The target was a leucine-rich repeat domain-containing protein from unclassified Mameliella.

Target sequence: MEDEERLQELWLDGTAVTDLSPLARCRGLRQLSIRRTGVTDLSPLKGLPKLAVLDLTGSQVQDLRPILGLPALCEGEGEVGISFEDTPAALRDRALARIAETEDPEVRASDLVDHLTGGARLTGWRGDA

Starting minibinder sequence: QYRRTYDRIAALFAPQLKDPENAGPSAEPPKEPEPDTVLMTMFLLDKNGKPTQKITARVLKPQ

Here is the predicted structure of the unmutated complex.
């Protein structure tokens, strides 16, 4: 097993981290917290197969659509959740702000995915270009 | 041991961590045991040796 694959949970809260590229090969990662960081771009996380819990609270993320590349978060049957309060994403979109306030983390994640796909989750998810 | 994995990840972030000090709090890591894993904390120090940043990771033990 590669050393990167042994990393399962990571807390970067309050650090000066802004670039998540070092995590792109951490395929064992199931939980990530980037609270109060300057991270803006989630695209390095795309395709991480086990990432199911993501805390972005107080980060600088504007575009949440990369989470659609996280199978465990989008289709997970266990503990899933994404927290994104106090982000530019939530401040600039009233629907996202409302979803961010949802208390049940599984409902919040499901509602977020539905919002980002425009409700096409069951009918056109894999057919998009 | 699992320290090598942690050190490699921390080293990849280290260039990003040389900038202004953040006194921000870190969430306390969970204390619940998780089978086959270890919880590790690294403190990043300023030029005076004072801790300024904290990274915590849970790493799978070698088999």
């Amino acid at each position: 097993m590669e050393d990167e694959e042994r990393l399962q949970e990571l807390w970067l809260d309050g650090t000066a981290v802004t670039d998540l590229s070092p995590l792109a090969r951490c395929r064992g990662l199931r939980q990530l917290s980037i609270r109060r960081t300057g991270v803006t771009d989630l695209s390095p996380l795309k395709g991480l197969p086990k990432l199911a819990v993501l805390d972005l609270t107080g980060s600088q993320v504007q575009d949440l659509r990369p989470i659609l590349g996280l199978p465990a978060l989008c289709e997970g049957e266990g503990e899933v959740g994404i927290s994104f309060e106090d982000t530019p994403a939530a401040l600039r979109d009233r629907a996202l702000a409302r979803i961010a306030e949802t208390e049940d983390p599984e409902v919040r994640a499901s509602d977020l995915v539905d919002h980002l796909t425009g409700g096409a989750r069951l009918t056109g998810w894999r057919g998009d270009a | 041991q699992y320290r090598r994995t942690y050190d490699r990840i921390a080293a990849l972030f280290a260039p990003q961590l040389k900038d202004p000090e953040n006194a921000g709090p870190s969430a306390e890591p969970p204390k619940e045991p998780e089978p086959d894993t270890v919880l590790m904390t690294m403190f990043l120090l300023d030029k005076n040796g004072k801790p300024t940043q904290k990274i915590t990771a849970r790493v799978l033990k070698p088999q």

All structures and binding effects described here were computed rather than measured.

## Step 1: positions 1, 8 and 56

Following p.Gln1Asp, p.Arg8Ile and p.Thr56Ile, the binder was predicted to bind more strongly. Asp1 gained a backbone hydrogen bond to target Arg6. Helix position 8 traded packing on target Asp3 and a salt bridge with target Glu4 for nonpolar contact with target Cys26. Strand position 56 kept its backbone hydrogen bond and packing with target Trp11. No swap could be credited alone, and all three entered the baseline, the best design so far.

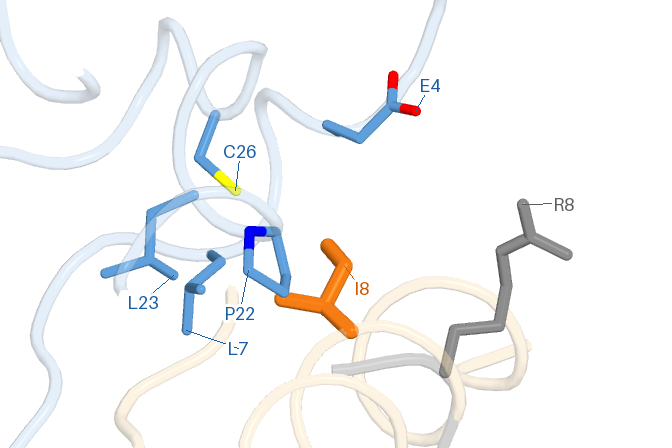
Binder p.Arg8Ile (old side chain gray, overlaid on the new pose; new side chain orange) with target Glu4, Leu7, Pro22, Leu23 and Cys26 (blue). Here and below, any dashes link polar atoms that lie close in one sampled model; the description keeps to bonds found in a majority of the models.

## Step 2: position 12

The helix swap p.Leu12Phe pushed predicted binding downward. Leucine had nestled among target Leu12, Val17, Leu20, Pro22 and Leu23, whereas phenylalanine reached only Pro22. The rigid ring probably fitted this hydrophobic patch poorly, and the baseline kept leucine.

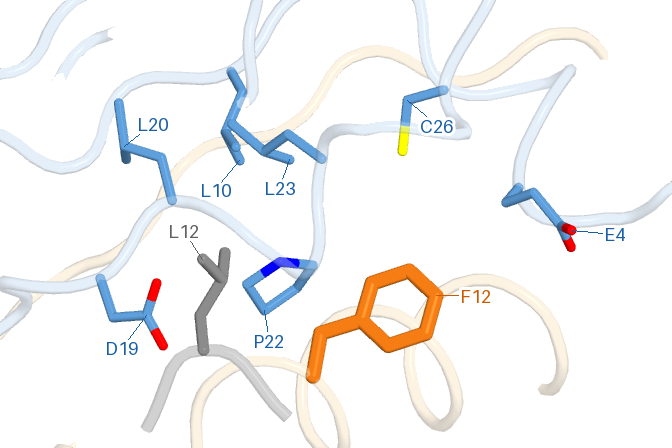
Binder p.Leu12Phe with target residues including Leu20, Pro22 and Leu23.

## Step 3: position 58

The p.Arg58Tyr variant's computed affinity decreased. Tyrosine preserved the strand's backbone hydrogen bonds with target Gln8 and Glu9 and added packing on target Trp11, but lost the salt bridge to Glu9. Aromatic contact apparently could not replace that charge pair, so arginine stayed.

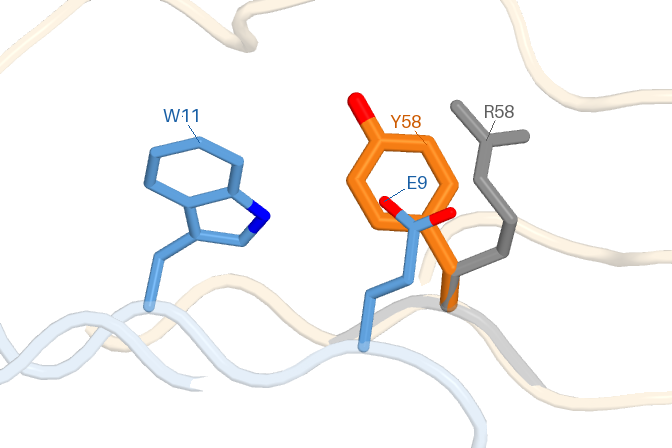
Binder p.Arg58Tyr with target Glu9 and Trp11.

## Step 4: position 21

Once the binder acquired p.Glu21Asp, the modelled complex was more stable. Neither loop residue contacted the target consistently. Elsewhere, binder Leu60 gained a backbone hydrogen bond to target Arg6 and binder Glu34 no longer sat near the like-charged target Glu9, although other loop contacts disappeared. The benefit was presumably indirect, and Asp21 joined the baseline.

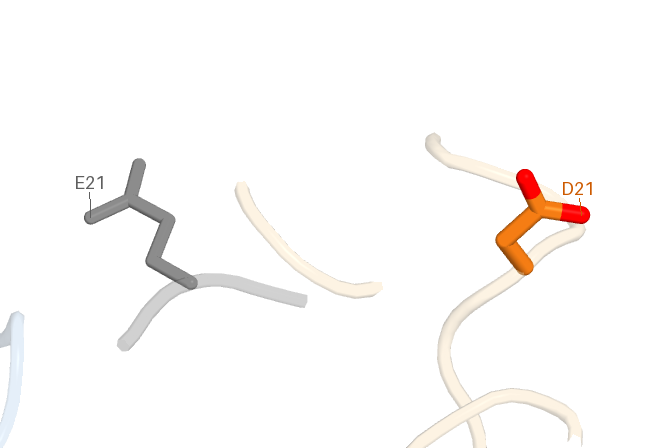
Binder p.Glu21Asp, with the old binder overlaid on the new pose and no target residue nearby.

## Step 5: position 12

Following p.Leu12Phe, now alongside Asp21, the binder was predicted to bind far more weakly. The ring again touched only target Pro22, and this time the binder shifted on the target. This reinforced the inference that the patch required leucine's shape, and the swap was dropped.

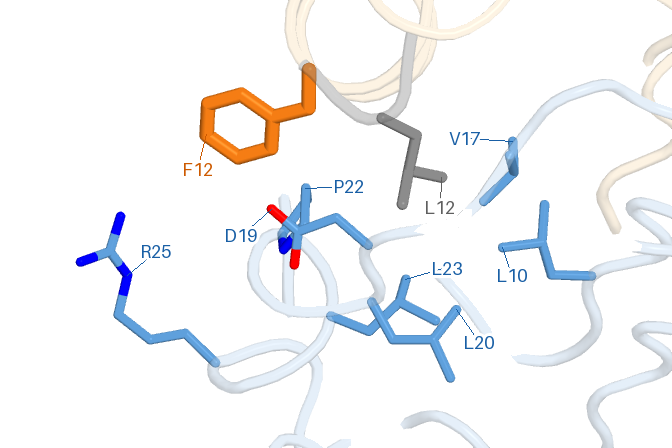
Binder p.Leu12Phe with target residues including Val17, Leu20, Pro22 and Leu23.

## Step 6: positions 12, 39 and 62

Together, p.Leu12Lys, p.Leu39Tyr and p.Pro62Leu drove predicted binding sharply downward. Lys12 retained only target Pro22, and the pose moved. Strand residue Tyr39 lay against target Trp11, while loop residue Leu62 maintained contact with target Arg6. Placing a charge at the hydrophobic patch was a plausible cause, though it was not tested alone. None was kept.

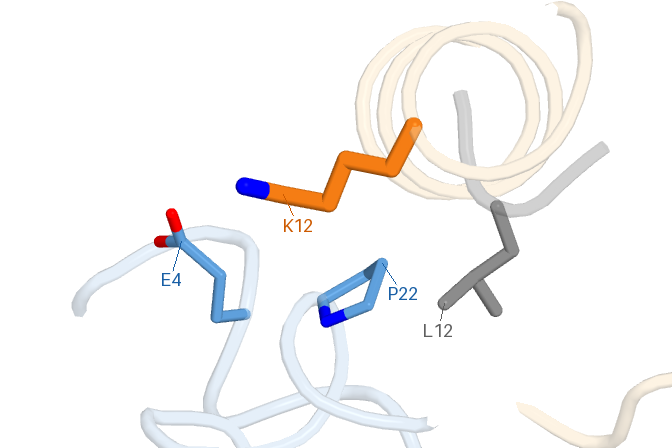
Binder p.Leu12Lys with target Glu4 and Pro22, the old binder overlaid on the new pose.

## Step 7: position 30

The p.Pro30Glu variant's predicted affinity decreased. Neither residue at this loop position made a lasting target contact, and the contacts did not explain the decline. Proline remained in the baseline.

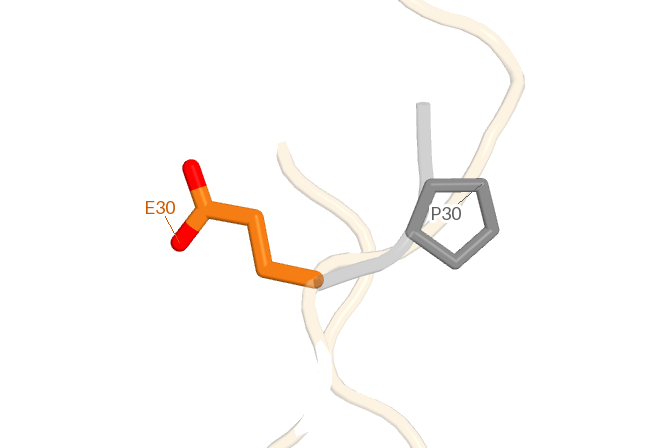
Binder p.Pro30Glu, with no target residue close enough to show.

## Step 8: positions 11, 16 and 62

With p.Ala11Ile, p.Gln16His and p.Pro62Arg, the modelled complex was much less stable. In the helix, position 11 lost target Pro22, and position 16 lost its hydrogen bond to the backbone of target Ala16. Arg62 formed a salt bridge with target Asp3 but lay near the positive target Arg6. The pose shifted, and any of the swaps could have contributed. All were discarded.

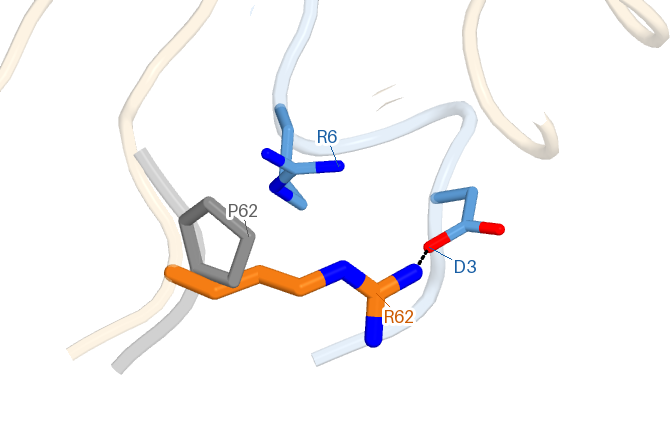
Binder p.Pro62Arg with target Asp3 and Arg6.

## Step 9: positions 4, 53 and 56

Following p.Arg4Asn, p.Gln53Met and p.Ile56Leu, the binder was expected to bind far more weakly. Helix position 4 lost only glancing contacts, and Leu56 preserved the interactions with target Trp11. Strand position 53 gave up packing on target Thr15 and a hydrogen bond to the backbone of target Ala16, touching target Gly14 instead. That loss seemed the likeliest cause, and the baseline stood.

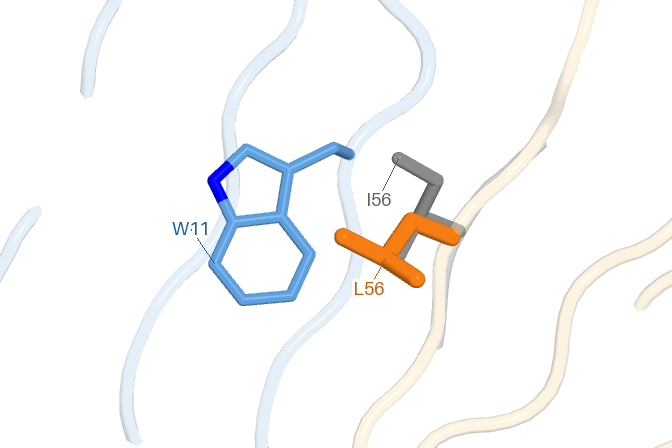
Binder p.Ile56Leu with target Trp11.

## Step 10: position 58

The swap p.Arg58Phe sent predicted binding steeply downward and was not retained. The binder could not be placed reliably, so its new contacts were unknown. Like tyrosine, phenylalanine lacked the charge to pair with target Glu9, although this did not explain why it fared so poorly.

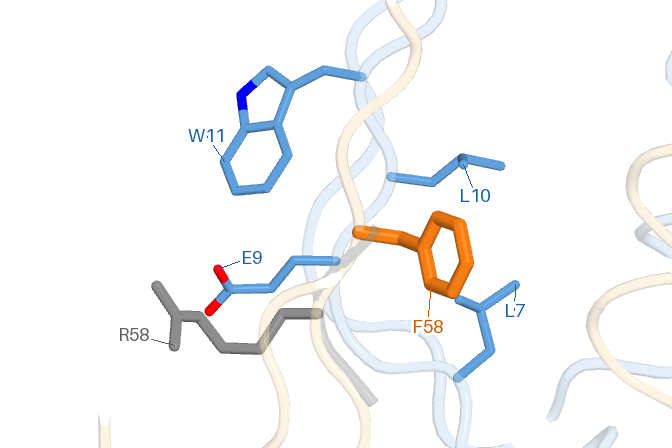
Binder p.Arg58Phe with target Leu7, Glu9, Leu10 and Trp11.

## Step 11: positions 16, 57 and 58

For the variant carrying p.Gln16Tyr, p.Ala57Lys and p.Arg58Asn, computed affinity decreased greatly. The binder adopted a different pose, with Tyr16 against target Ala16 and Val17 and hydrogen-bonded to the backbone of target Asp19. Strand residues Lys57 and Asn58 held no persistent contacts. Losing Arg58's backbone pairing and salt bridge probably mattered, but the effects could not be separated. The baseline was unchanged.

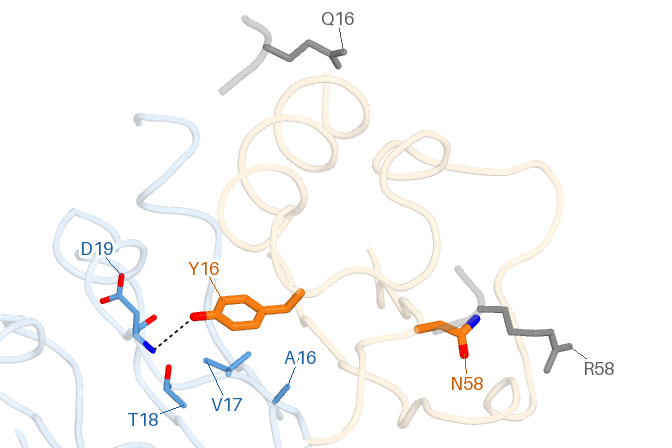
Binder p.Gln16Tyr and p.Arg58Asn with target Ala16, Val17, Thr18 and Asp19, the old binder overlaid on the new pose.

## Step 12: position 56

When the binder acquired p.Ile56Trp, the modelled complex became far less stable. Tryptophan kept the backbone hydrogen bond and packing with target Trp11, but binder Gln53 lost its hydrogen bond to target Ala16. The bulky ring may have disturbed the seating of the strand, and isoleucine was retained.

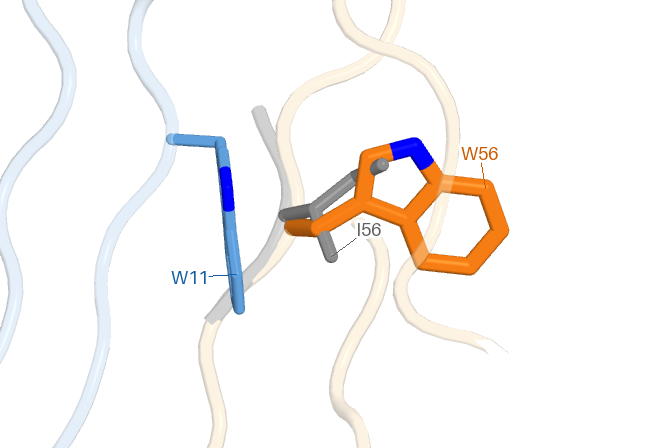
Binder p.Ile56Trp with target Trp11.

## Step 13: position 13

Following p.Phe13Asn in the helix, the binder was predicted to bind much more weakly. Phenylalanine had covered target Leu12, Thr15 and Val17, whereas asparagine engaged none of them steadily. A small polar side chain presumably left this largely nonpolar surface uncovered. Phe13 stayed.

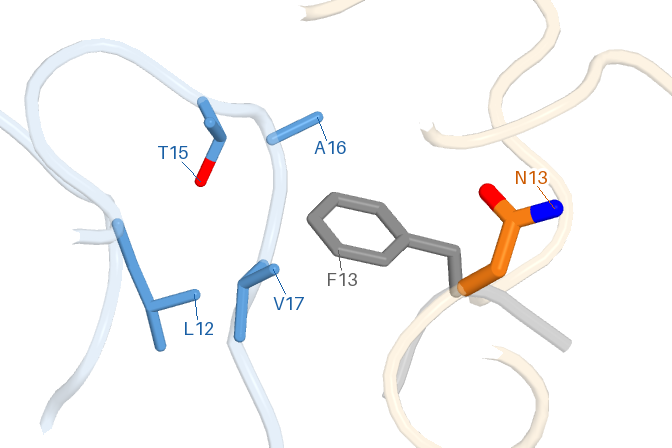
Binder p.Phe13Asn with target Leu12, Thr15, Ala16 and Val17.

## Step 14: positions 4, 53 and 54

In combination, p.Arg4His, p.Gln53Ser and p.Lys54Thr pushed predicted binding far downward. His4 rested against target Asp3, and strand position 54 remained peripheral. Ser53 only grazed target Gly14 and Thr15 and lacked the hydrogen bond to target Ala16. Serine was probably too short, although its effect was not isolated. None was carried forward.

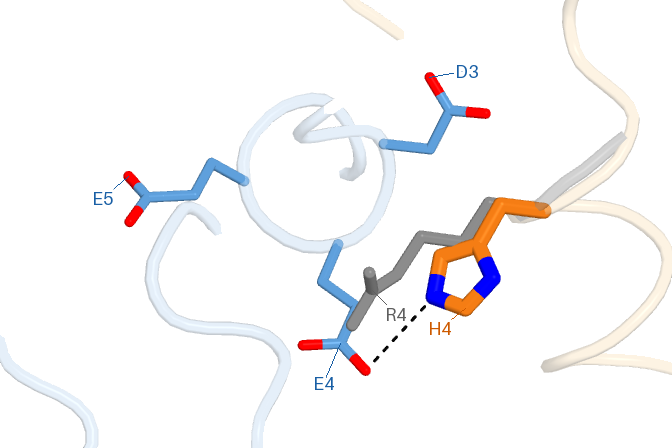
Binder p.Arg4His with target Asp3, Glu4 and Glu5.

## Step 15: position 55

The p.Ile55Phe variant's computed affinity decreased sharply. Both residues contacted target Leu12 from the strand, but binder Asp1 and Leu60 each lost a backbone hydrogen bond to target Arg6. Local contacts offered no clear explanation, though the larger ring may have crowded the interface. The baseline kept isoleucine.

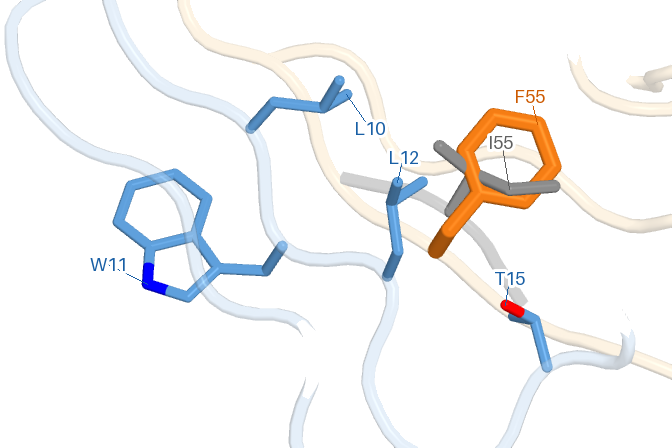
Binder p.Ile55Phe with target Leu10, Trp11, Leu12 and Thr15.

## Step 16: position 16

With p.Gln16Ser in the binder, the modelled complex was less stable. Glutamine had packed against target Ala16 and hydrogen-bonded to its backbone, whereas serine merely brushed it. Reach apparently mattered as well as polarity, and glutamine was kept.

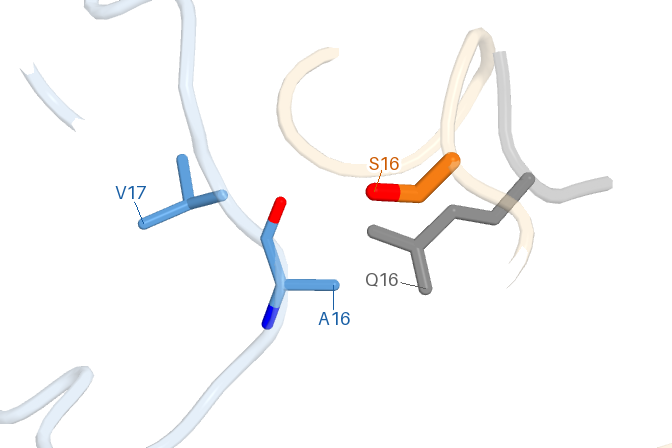
Binder p.Gln16Ser with target Ala16 and Val17.

## Step 17: position 53

Following p.Gln53Met alone, the binder was predicted to bind far more weakly. As in step 9, methionine touched target Gly14 instead of Thr15 and Ala16; here binder Ile55 also lost contact with target Leu12. Methionine offered similar length without an amide, suggesting that the hydrogen bond to Ala16 was important. The swap was rejected.

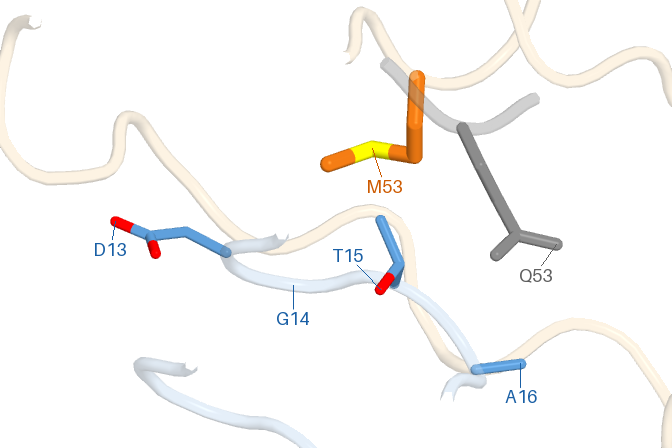
Binder p.Gln53Met with target Asp13, Gly14, Thr15 and Ala16.

## Step 18: position 25

The swap p.Pro25Trp pushed predicted binding upward and entered the baseline. Neither residue, in the binder's first strand, touched the target consistently. Elsewhere, binder Arg4, Gln53 and Leu60 gained packing on target Glu4, Ala16 and Met1, respectively, while binder Ile9 lost target Leu10. The effect was probably indirect, and the contacts did not reveal its cause.

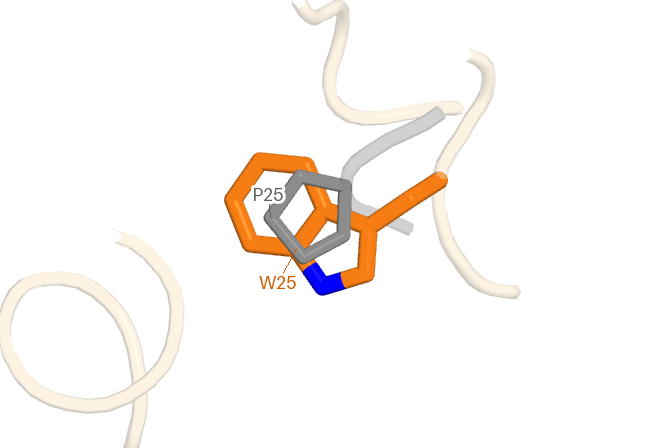
Binder p.Pro25Trp, with no target residue close enough to show.

## Final design

The best design combined p.Gln1Asp, p.Arg8Ile, p.Glu21Asp, p.Pro25Trp and p.Thr56Ile, and was predicted to bind far more strongly than the starting minibinder.

Final sequence: DYRRTYDIIAALFAPQLKDPDNAGWSAEPPKEPEPDTVLMTMFLLDKNGKPTQKIIARVLKPQ

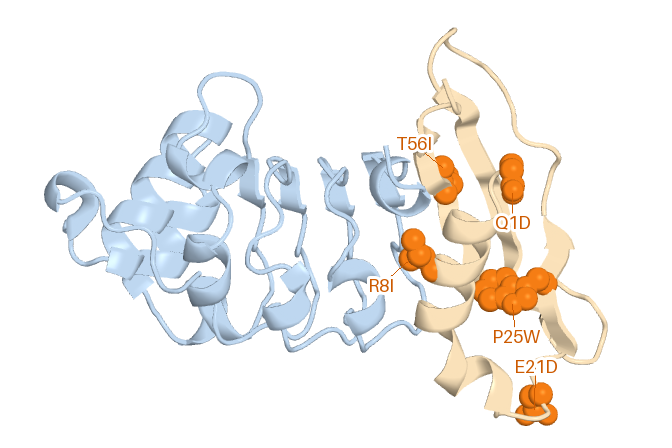
The final complex, with the target pale blue, the binder pale orange and side chains differing from the start as orange spheres.

## What the predictions favored

On the binder's helix, the predictions favored leucine at position 12 and phenylalanine at 13, covering the hydrophobic patch around target Leu12, Val17 and Pro22. Glutamine was preferred at binder positions 16 and 53, where a long amide side chain could hydrogen-bond to the backbone of target Ala16.

Along the binder's third strand, they favored backbone pairing with target Gln8, Glu9 and Trp11, isoleucine over the aromatic rings tried at 55 and 56, and arginine at 58 for a salt bridge with target Glu9. Away from the interface, binder Asp21 and Trp25 each helped and Pro30 was preferred to glutamate, whereas Asp1, Ile8 and Ile56 improved on the starting residues as a group, with their separate shares unknown.

The predictions argued against an aromatic or charged residue at binder position 12, a small polar one at 13, removal of the amides at 16 and 53, added bulk at 55 or 56, and loss of the positive charge at 58.